# Side-chain swaps in a nanobody against a UspA domain-containing protein

Target, a UspA domain-containing protein from Pasteurellaceae: MTKQQSQKKKVQLNIANMHVLSQLTAAHKATMACARLGLTVLHVRLDGSVPTLEVQHNALTQKWLDTDKAFVYSHMHDATEQLISTAQRMLASCRIIFSFPRSETIH

Starting nanobody, numbered sequentially along the chain: QVQLVESGGGLVQSGDSLRLSCTASGRSISDFEMGWYRQAPGKRRELVADILEDGDTNYADSVKGRFTISRDNTKDTVYLQMNSLKPEDTAVYYCNALNYRTLDDYWGKGTQVTVSS

Predicted starting complex, target first:
Amino acid sequence: MTKQQSQKKKVQLNIANMHVLSQLTAAHKATMACARLGLTVLHVRLDGSVPTLEVQHNALTQKWLDTDKAFVYSHMHDATEQLISTAQRMLASCRIIFSFPRSETIH
Amino acid sequence: QVQLVESGGGLVQSGDSLRLSCTASGRSISDFEMGWYRQAPGKRRELVADILEDGDTNYADSVKGRFTISRDNTKDTVYLQMNSLKPEDTAVYYCNALNYRTLDDYWGKGTQVTVSS
């Protein structure tokens, strides 16, 4: 048994990991895309059908909201009763999410 | 300053195809995220599809599998191929360009698409 056959056999024999390997590849590409756009990736999750990358909210993510490229899907209060909104869009076949405090409007 | 001009709209029947074009002048679109939006009477403008500067695409769920966005940076043009059109696709379609570095965005005047049953 040669070294090449042993290495190829190891990769080929574990088809159960193909979903995870595919997700890791997609998350890597999405992280590189985030870097090119000036986005900081805070967290990566692989527990869905596609990876989810949490990025730090910044001026670009705000522009995505303003142009409807991203949309808010969640609102919650933190421990200090601050309203926190979470928004999402797709990038490089991954789900990108970001959270930000909402300013209270005058009523 | 960037100017966007849409073309290719019209009146078609359900099941037909249309191809929209959006041509930019004033600057190259190579640093722009391009998008197609639509607005039906009495409804909010909604994103239909977008394409990043590297060619990565996103679609609204209502058009996935029927519409295809593409770009040709040598012609400063973005396209929307619309197949299997439905009456609910009836709207004014707008082109948008977003510069991810400056965060400036630009809008076209729109082109009407009408799909009869």

All structures and binding verdicts here are computed predictions, not measurements.

## L to R at position 98

Predicted binding deteriorates sharply after L to R at position 98. In the starting design, our current lead, this CDR3 leucine rests against target K63. Arginine probably brings repulsion to this lysine-rich patch, and the candidate has no reliable bound position. L98 stays.

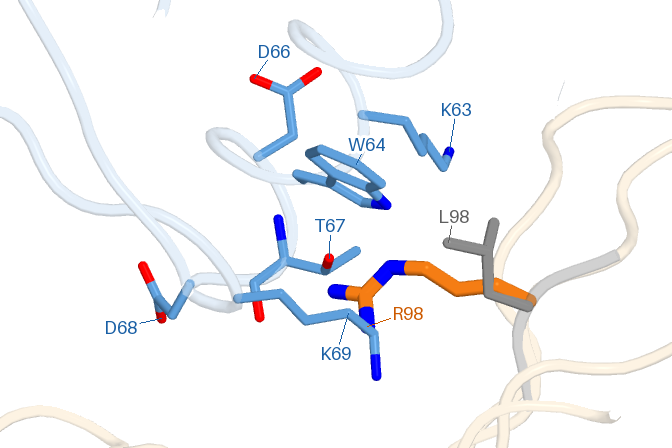
L to R at 98, overlaid on the lead's pose, with the old side chain gray, the new one orange and target residues, including K63 and K69, blue. These views use one predicted model apiece and draw its polar contacts as dashes; the description keeps to bonds found in a majority of the models.

## E to D at position 33, G to T at position 35

The computed verdict on E to D at 33 with G to T at 35 is much weaker binding. In CDR1, E33 lies against target K69 and forms a salt bridge with target R89, while G35 makes no lasting contact. The candidate cannot be placed with confidence, and this pairing cannot tell us which swap is responsible.

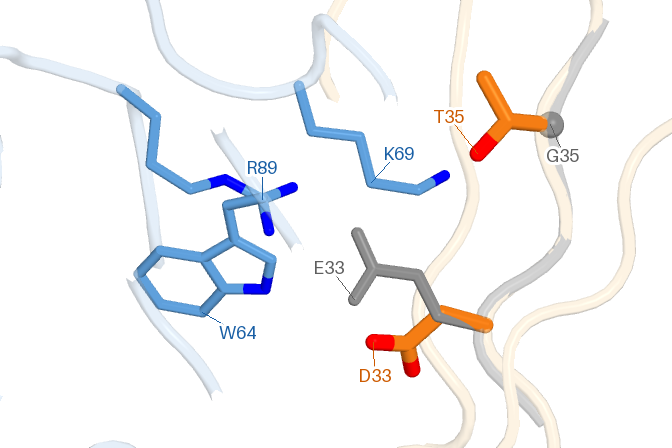
E to D at 33 and G to T at 35, overlaid on the lead's pose near target W64, K69 and R89.

## E to D at position 33

Under E to D at 33 alone, modelled binding is far worse, again without a dependable pose. Aspartate keeps the charge but is one methylene shorter, so it may fail to reach target R89. This swap suffices for a large loss, leaving the effect of T35 unknown.

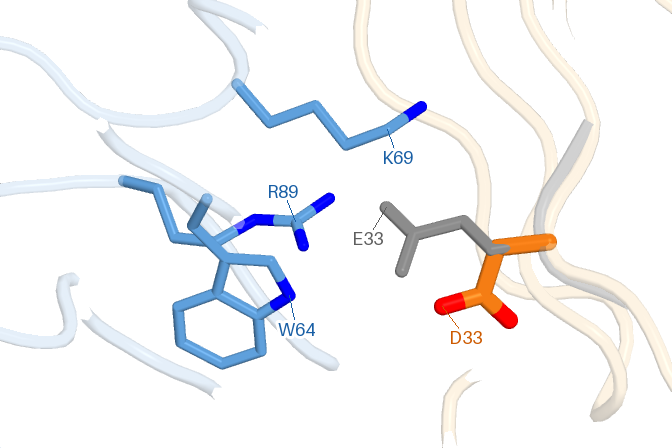
E to D at 33, overlaid on the lead's pose near target W64, K69 and R89.

## D to Y at position 105

Predicted binding remains comparable after D to Y at 105. The CDR3 aspartate forms a salt bridge with target K63, whereas tyrosine only grazes target K63 and T67. That charge pair therefore seems dispensable, but with nothing gained, the current lead keeps D105.

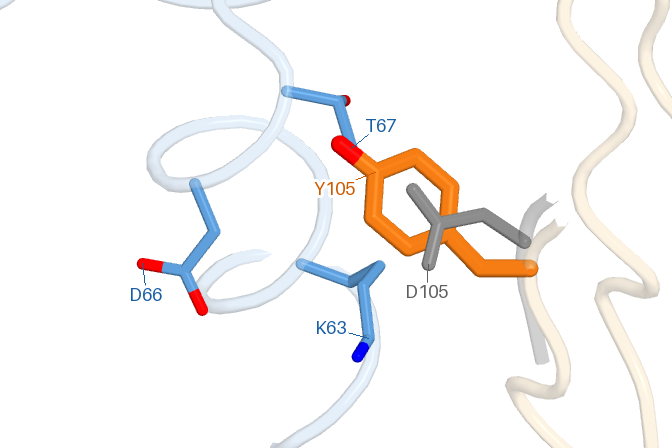
D to Y at 105, beside target K63, D66 and T67.

## D to G at position 50, N to P at position 58

For D to G at 50 with N to P at 58, the computed verdict is a steep loss of binding. In CDR2, D50 pairs with target R89, and N58 hydrogen-bonds to the backbone of target M90. Neither replacement offers those polar groups, and both could disturb the binder's backbone. The pose is uncertain, and their effects cannot be separated.

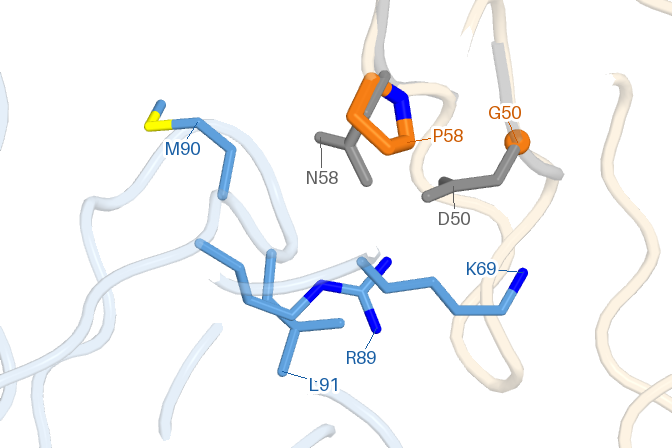
D to G at 50 and N to P at 58, overlaid on the lead's pose near target R89 and M90.

## D to E at position 50

Under D to E at 50, expected binding is essentially unaffected. The longer acid keeps the salt bridge to target R89 and adds one to target K69. The extra pairing brings no clear benefit, perhaps because a more flexible side chain costs more to hold still. D50 stays.

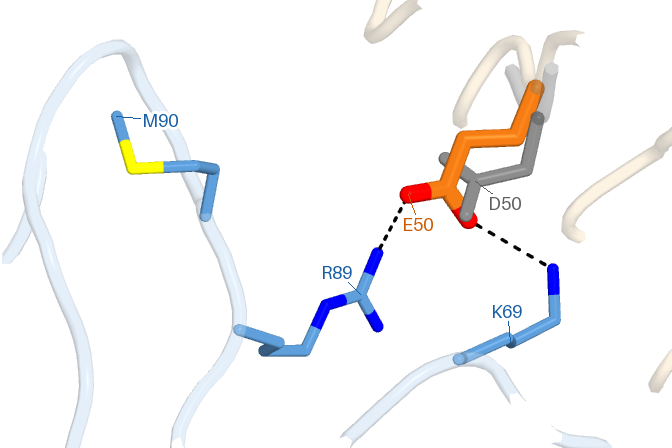
D to E at 50, beside target K69, R89 and M90.

## E to D at position 33, L to A at position 103

Modelled binding deteriorates greatly after E to D at 33 with L to A at 103, and no trustworthy pose emerges. In CDR3, L103 sits against target A59 and L60, which alanine would probably cover less well. Since D33 alone causes a large loss, we learn little about A103.

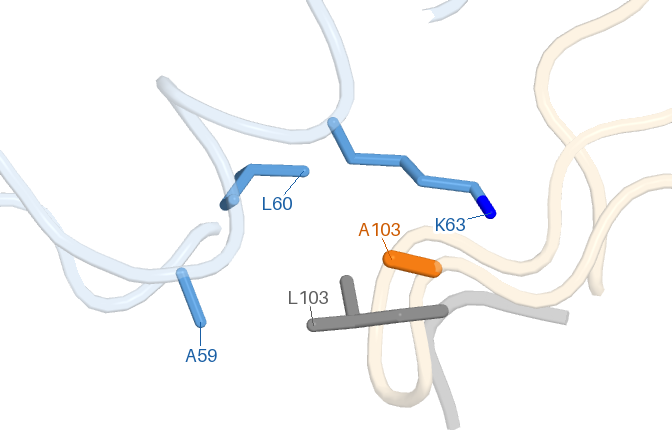
L to A at 103, overlaid on the lead's pose near target A59, L60 and K63.

## L to V at position 103

The predicted verdict on L to V at 103 is improved binding. Valine keeps the contacts with target A59 and L60, and packs against target K63 where leucine made a backbone hydrogen bond. Binder Y100 also gains contact with target L60, suggesting that the smaller side chain lets CDR3 settle against this helix. This candidate becomes the current lead.

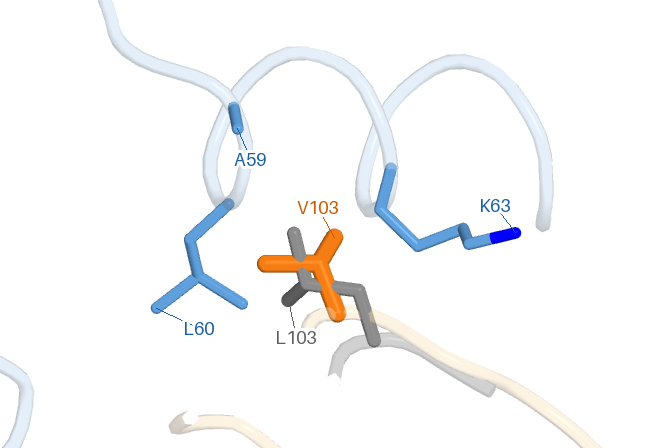
L to V at 103, beside target A59, L60 and K63.

## D to G at position 50, D to L at position 105

Under D to G at 50 with D to L at 105, computed binding is far worse, and the binder's placement is unresolved. The swaps remove acids that pair with target R89 and K63. Because position 105 tolerates tyrosine, suspicion falls on G50, although neither swap is isolated.

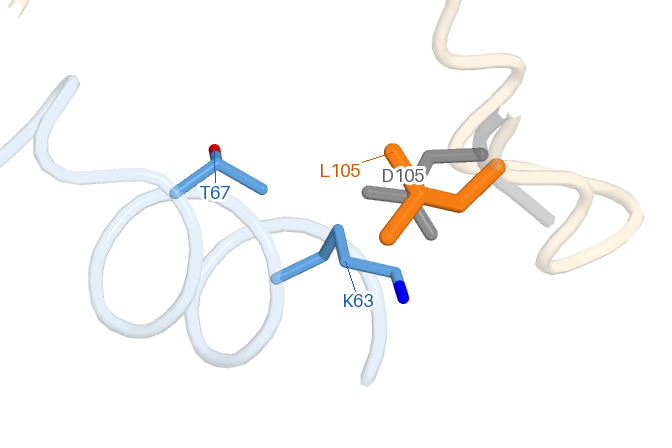
D to L at 105, overlaid on the lead's pose near target K63 and T67.

## N to L at position 58, D to R at position 105

Expected binding deteriorates severely after N to L at 58 with D to R at 105. Leucine's side chain cannot hydrogen-bond to the backbone of target M90, and arginine puts a like charge by target K63. Either could matter, and there is no convincing pose to help us decide.

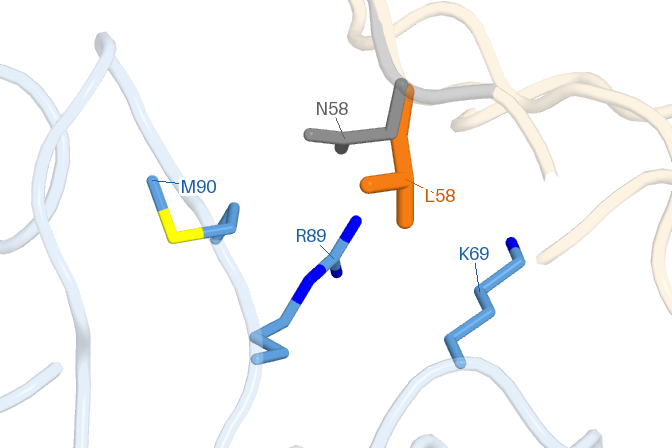
N to L at 58, overlaid on the lead's pose near target K69, R89 and M90.

## N to R at position 58

The modelled verdict on N to R at 58 is weaker binding. Arginine leaves target M90 to lie along target K69 and hydrogen-bond to its backbone, while binder D50 gains a salt bridge to that lysine. These gains apparently do not offset losing M90 and bringing positive charge near target R89. N58 stays.

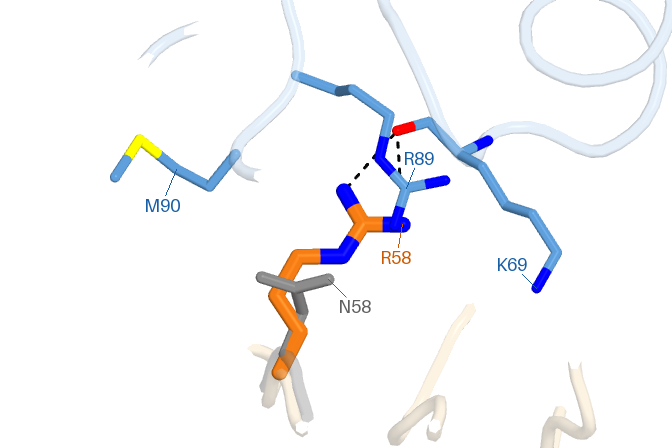
N to R at 58, beside target K69, R89 and M90.

## Y to F at position 100

Under Y to F at 100, predicted binding is better. Either CDR3 ring rests on target L37 and L60, so the contacts alone do not explain the gain. Plausibly, these nonpolar leucines suit a ring with no hydroxyl to pull out of water. The current lead now carries F100 and V103.

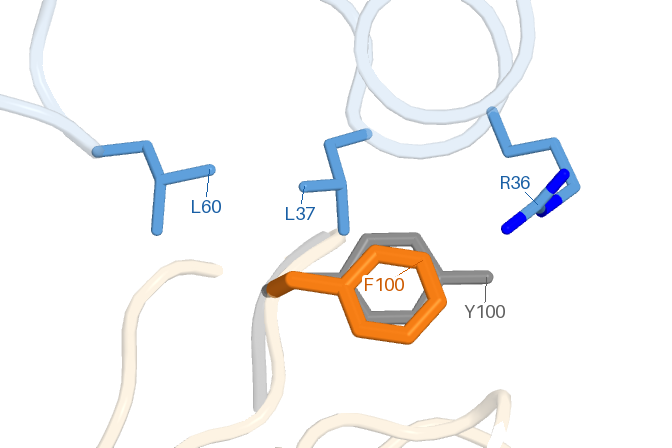
Y to F at 100, beside target R36, L37 and L60.

## D to E at position 56

Computed binding deteriorates after D to E at 56. This CDR2 acid keeps its hydrogen bond to the backbone of target A92 and adds packing against target L91 and A92. The contacts do not account for the loss, a reminder that touching more need not help. D56 stays.

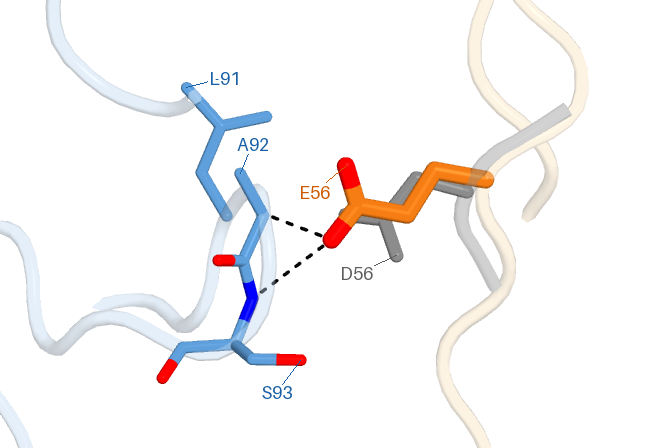
D to E at 56, beside target L91, A92 and S93.

## E to L at position 33

For E to L at 33, the predicted verdict is much poorer binding, with no settled pose. In the current lead, E33 hydrogen-bonds to target W64 and forms salt bridges with target K69 and R89. Leucine offers similar bulk but none of this polar chemistry, which probably explains the loss.

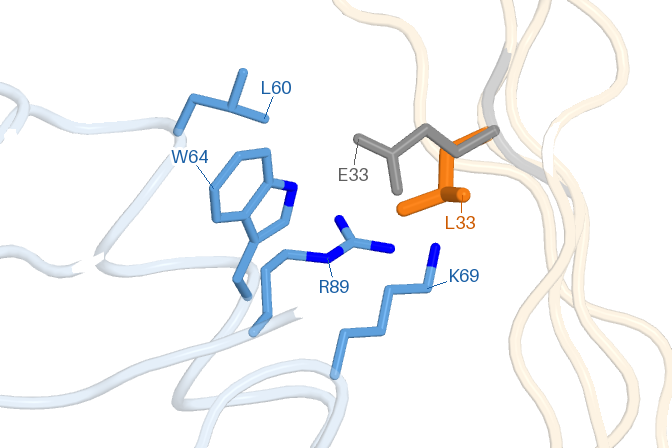
E to L at 33, overlaid on the lead's pose near target W64, K69 and R89.

## L to F at position 52, E to D at position 53

Under L to F at 52 with E to D at 53, both in CDR2, modelled binding is better. Where leucine touches target L91, phenylalanine spans target L37, R89 and L91. The shorter acid at 53 keeps the salt bridge to target R36 and now also packs against it. Either swap may tighten the fit, and both pass into the current lead.

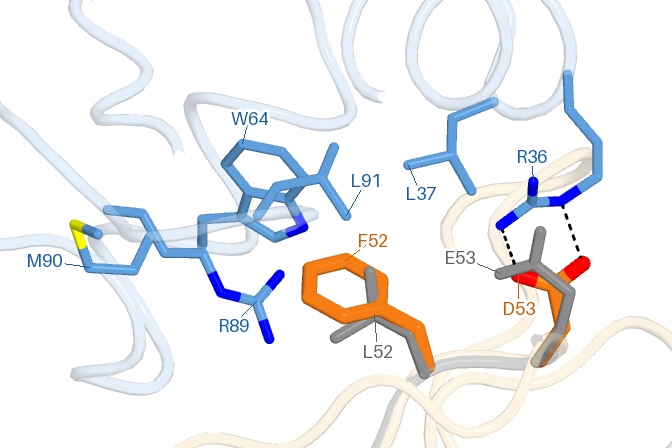
L to F at 52 and E to D at 53, beside target R36, L37, R89 and L91.

## F to Y at position 100

Expected binding deteriorates after F to Y at 100. The ring still meets target L37 and L60, but binder E33 loses its packing against target W64. Restoring the hydroxyl in this new background supports the inference that the site prefers a nonpolar ring. F100 stays.

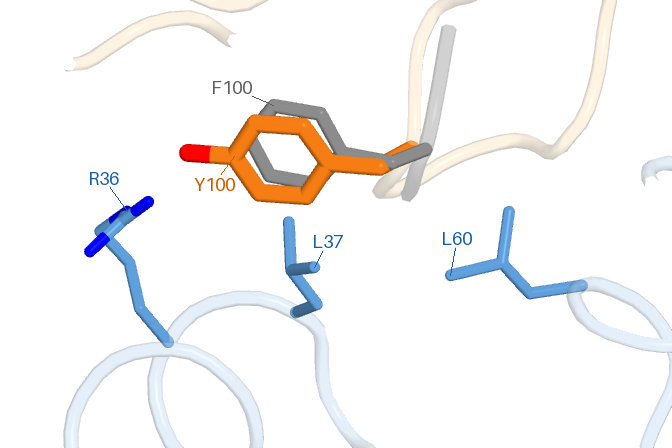
F to Y at 100, beside target R36, L37 and L60.

## D to L at position 31

The computed verdict on D to L at 31 is steady binding. Neither side chain at this CDR1 position makes sustained contact with the target, which likely explains why so large a chemical change matters so little. The current lead keeps D31.

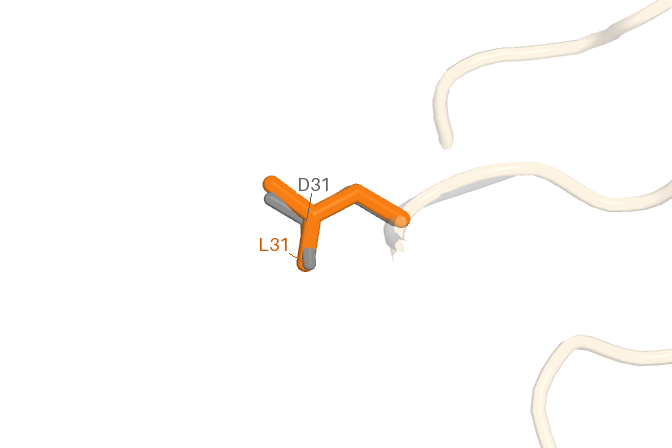
D to L at 31, with no target residue near enough to draw.

## E to D at position 33, revisited

Under E to D at 33, predicted binding is once more far worse, and the pose is unreliable. Here E33 both packs against and hydrogen-bonds to target W64 while bridging target K69 and R89. The gains elsewhere do not rescue the shorter acid, suggesting that reach still matters.

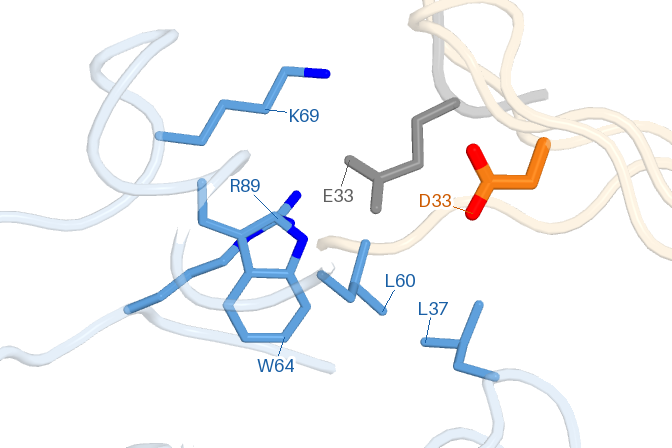
E to D at 33, with target W64, K69 and R89.

## The final design and what this target wants

The best design carries L to F at 52, E to D at 53, Y to F at 100 and L to V at 103. It is predicted to bind far better than the start, with a confidently modelled interface.

Final nanobody: QVQLVESGGGLVQSGDSLRLSCTASGRSISDFEMGWYRQAPGKRRELVADIFDDGDTNYADSVKGRFTISRDNTKDTVYLQMNSLKPEDTAVYYCNALNFRTVDDYWGKGTQVTVSS

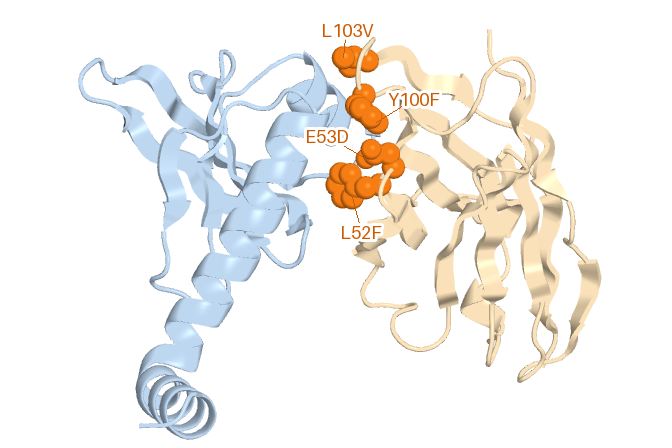
The final complex, with the target pale blue, the binder pale orange and side chains that differ from the start as orange spheres.

The predictions favor acids facing the target's basic residues. Glutamate at binder position 33 is the clearest need, engaging target W64, K69 and R89, and neither aspartate nor leucine substitutes for it. Position 50 accepts either acid opposite target R89, while binder D53 and D54 pair with target R36. The acid at 105 appears less important.

They also favor well-fitted nonpolar side chains: phenylalanine at 100 against target L37 and L60, valine at 103 against target A59, L60 and K63, and leucine rather than arginine at 98. Binder F52 is favored too, though tested only with D53. Hydrogen bonds from binder D56, N58 and framework Y37 to the target's backbone, along with framework L47 against target K69, complete the modelled interface.

The predictions argue against arginine at 58 or 98, a hydroxyl on the ring at 100 and a longer acid at 56. Glycine at 50 is also suspect, though seen only alongside other swaps.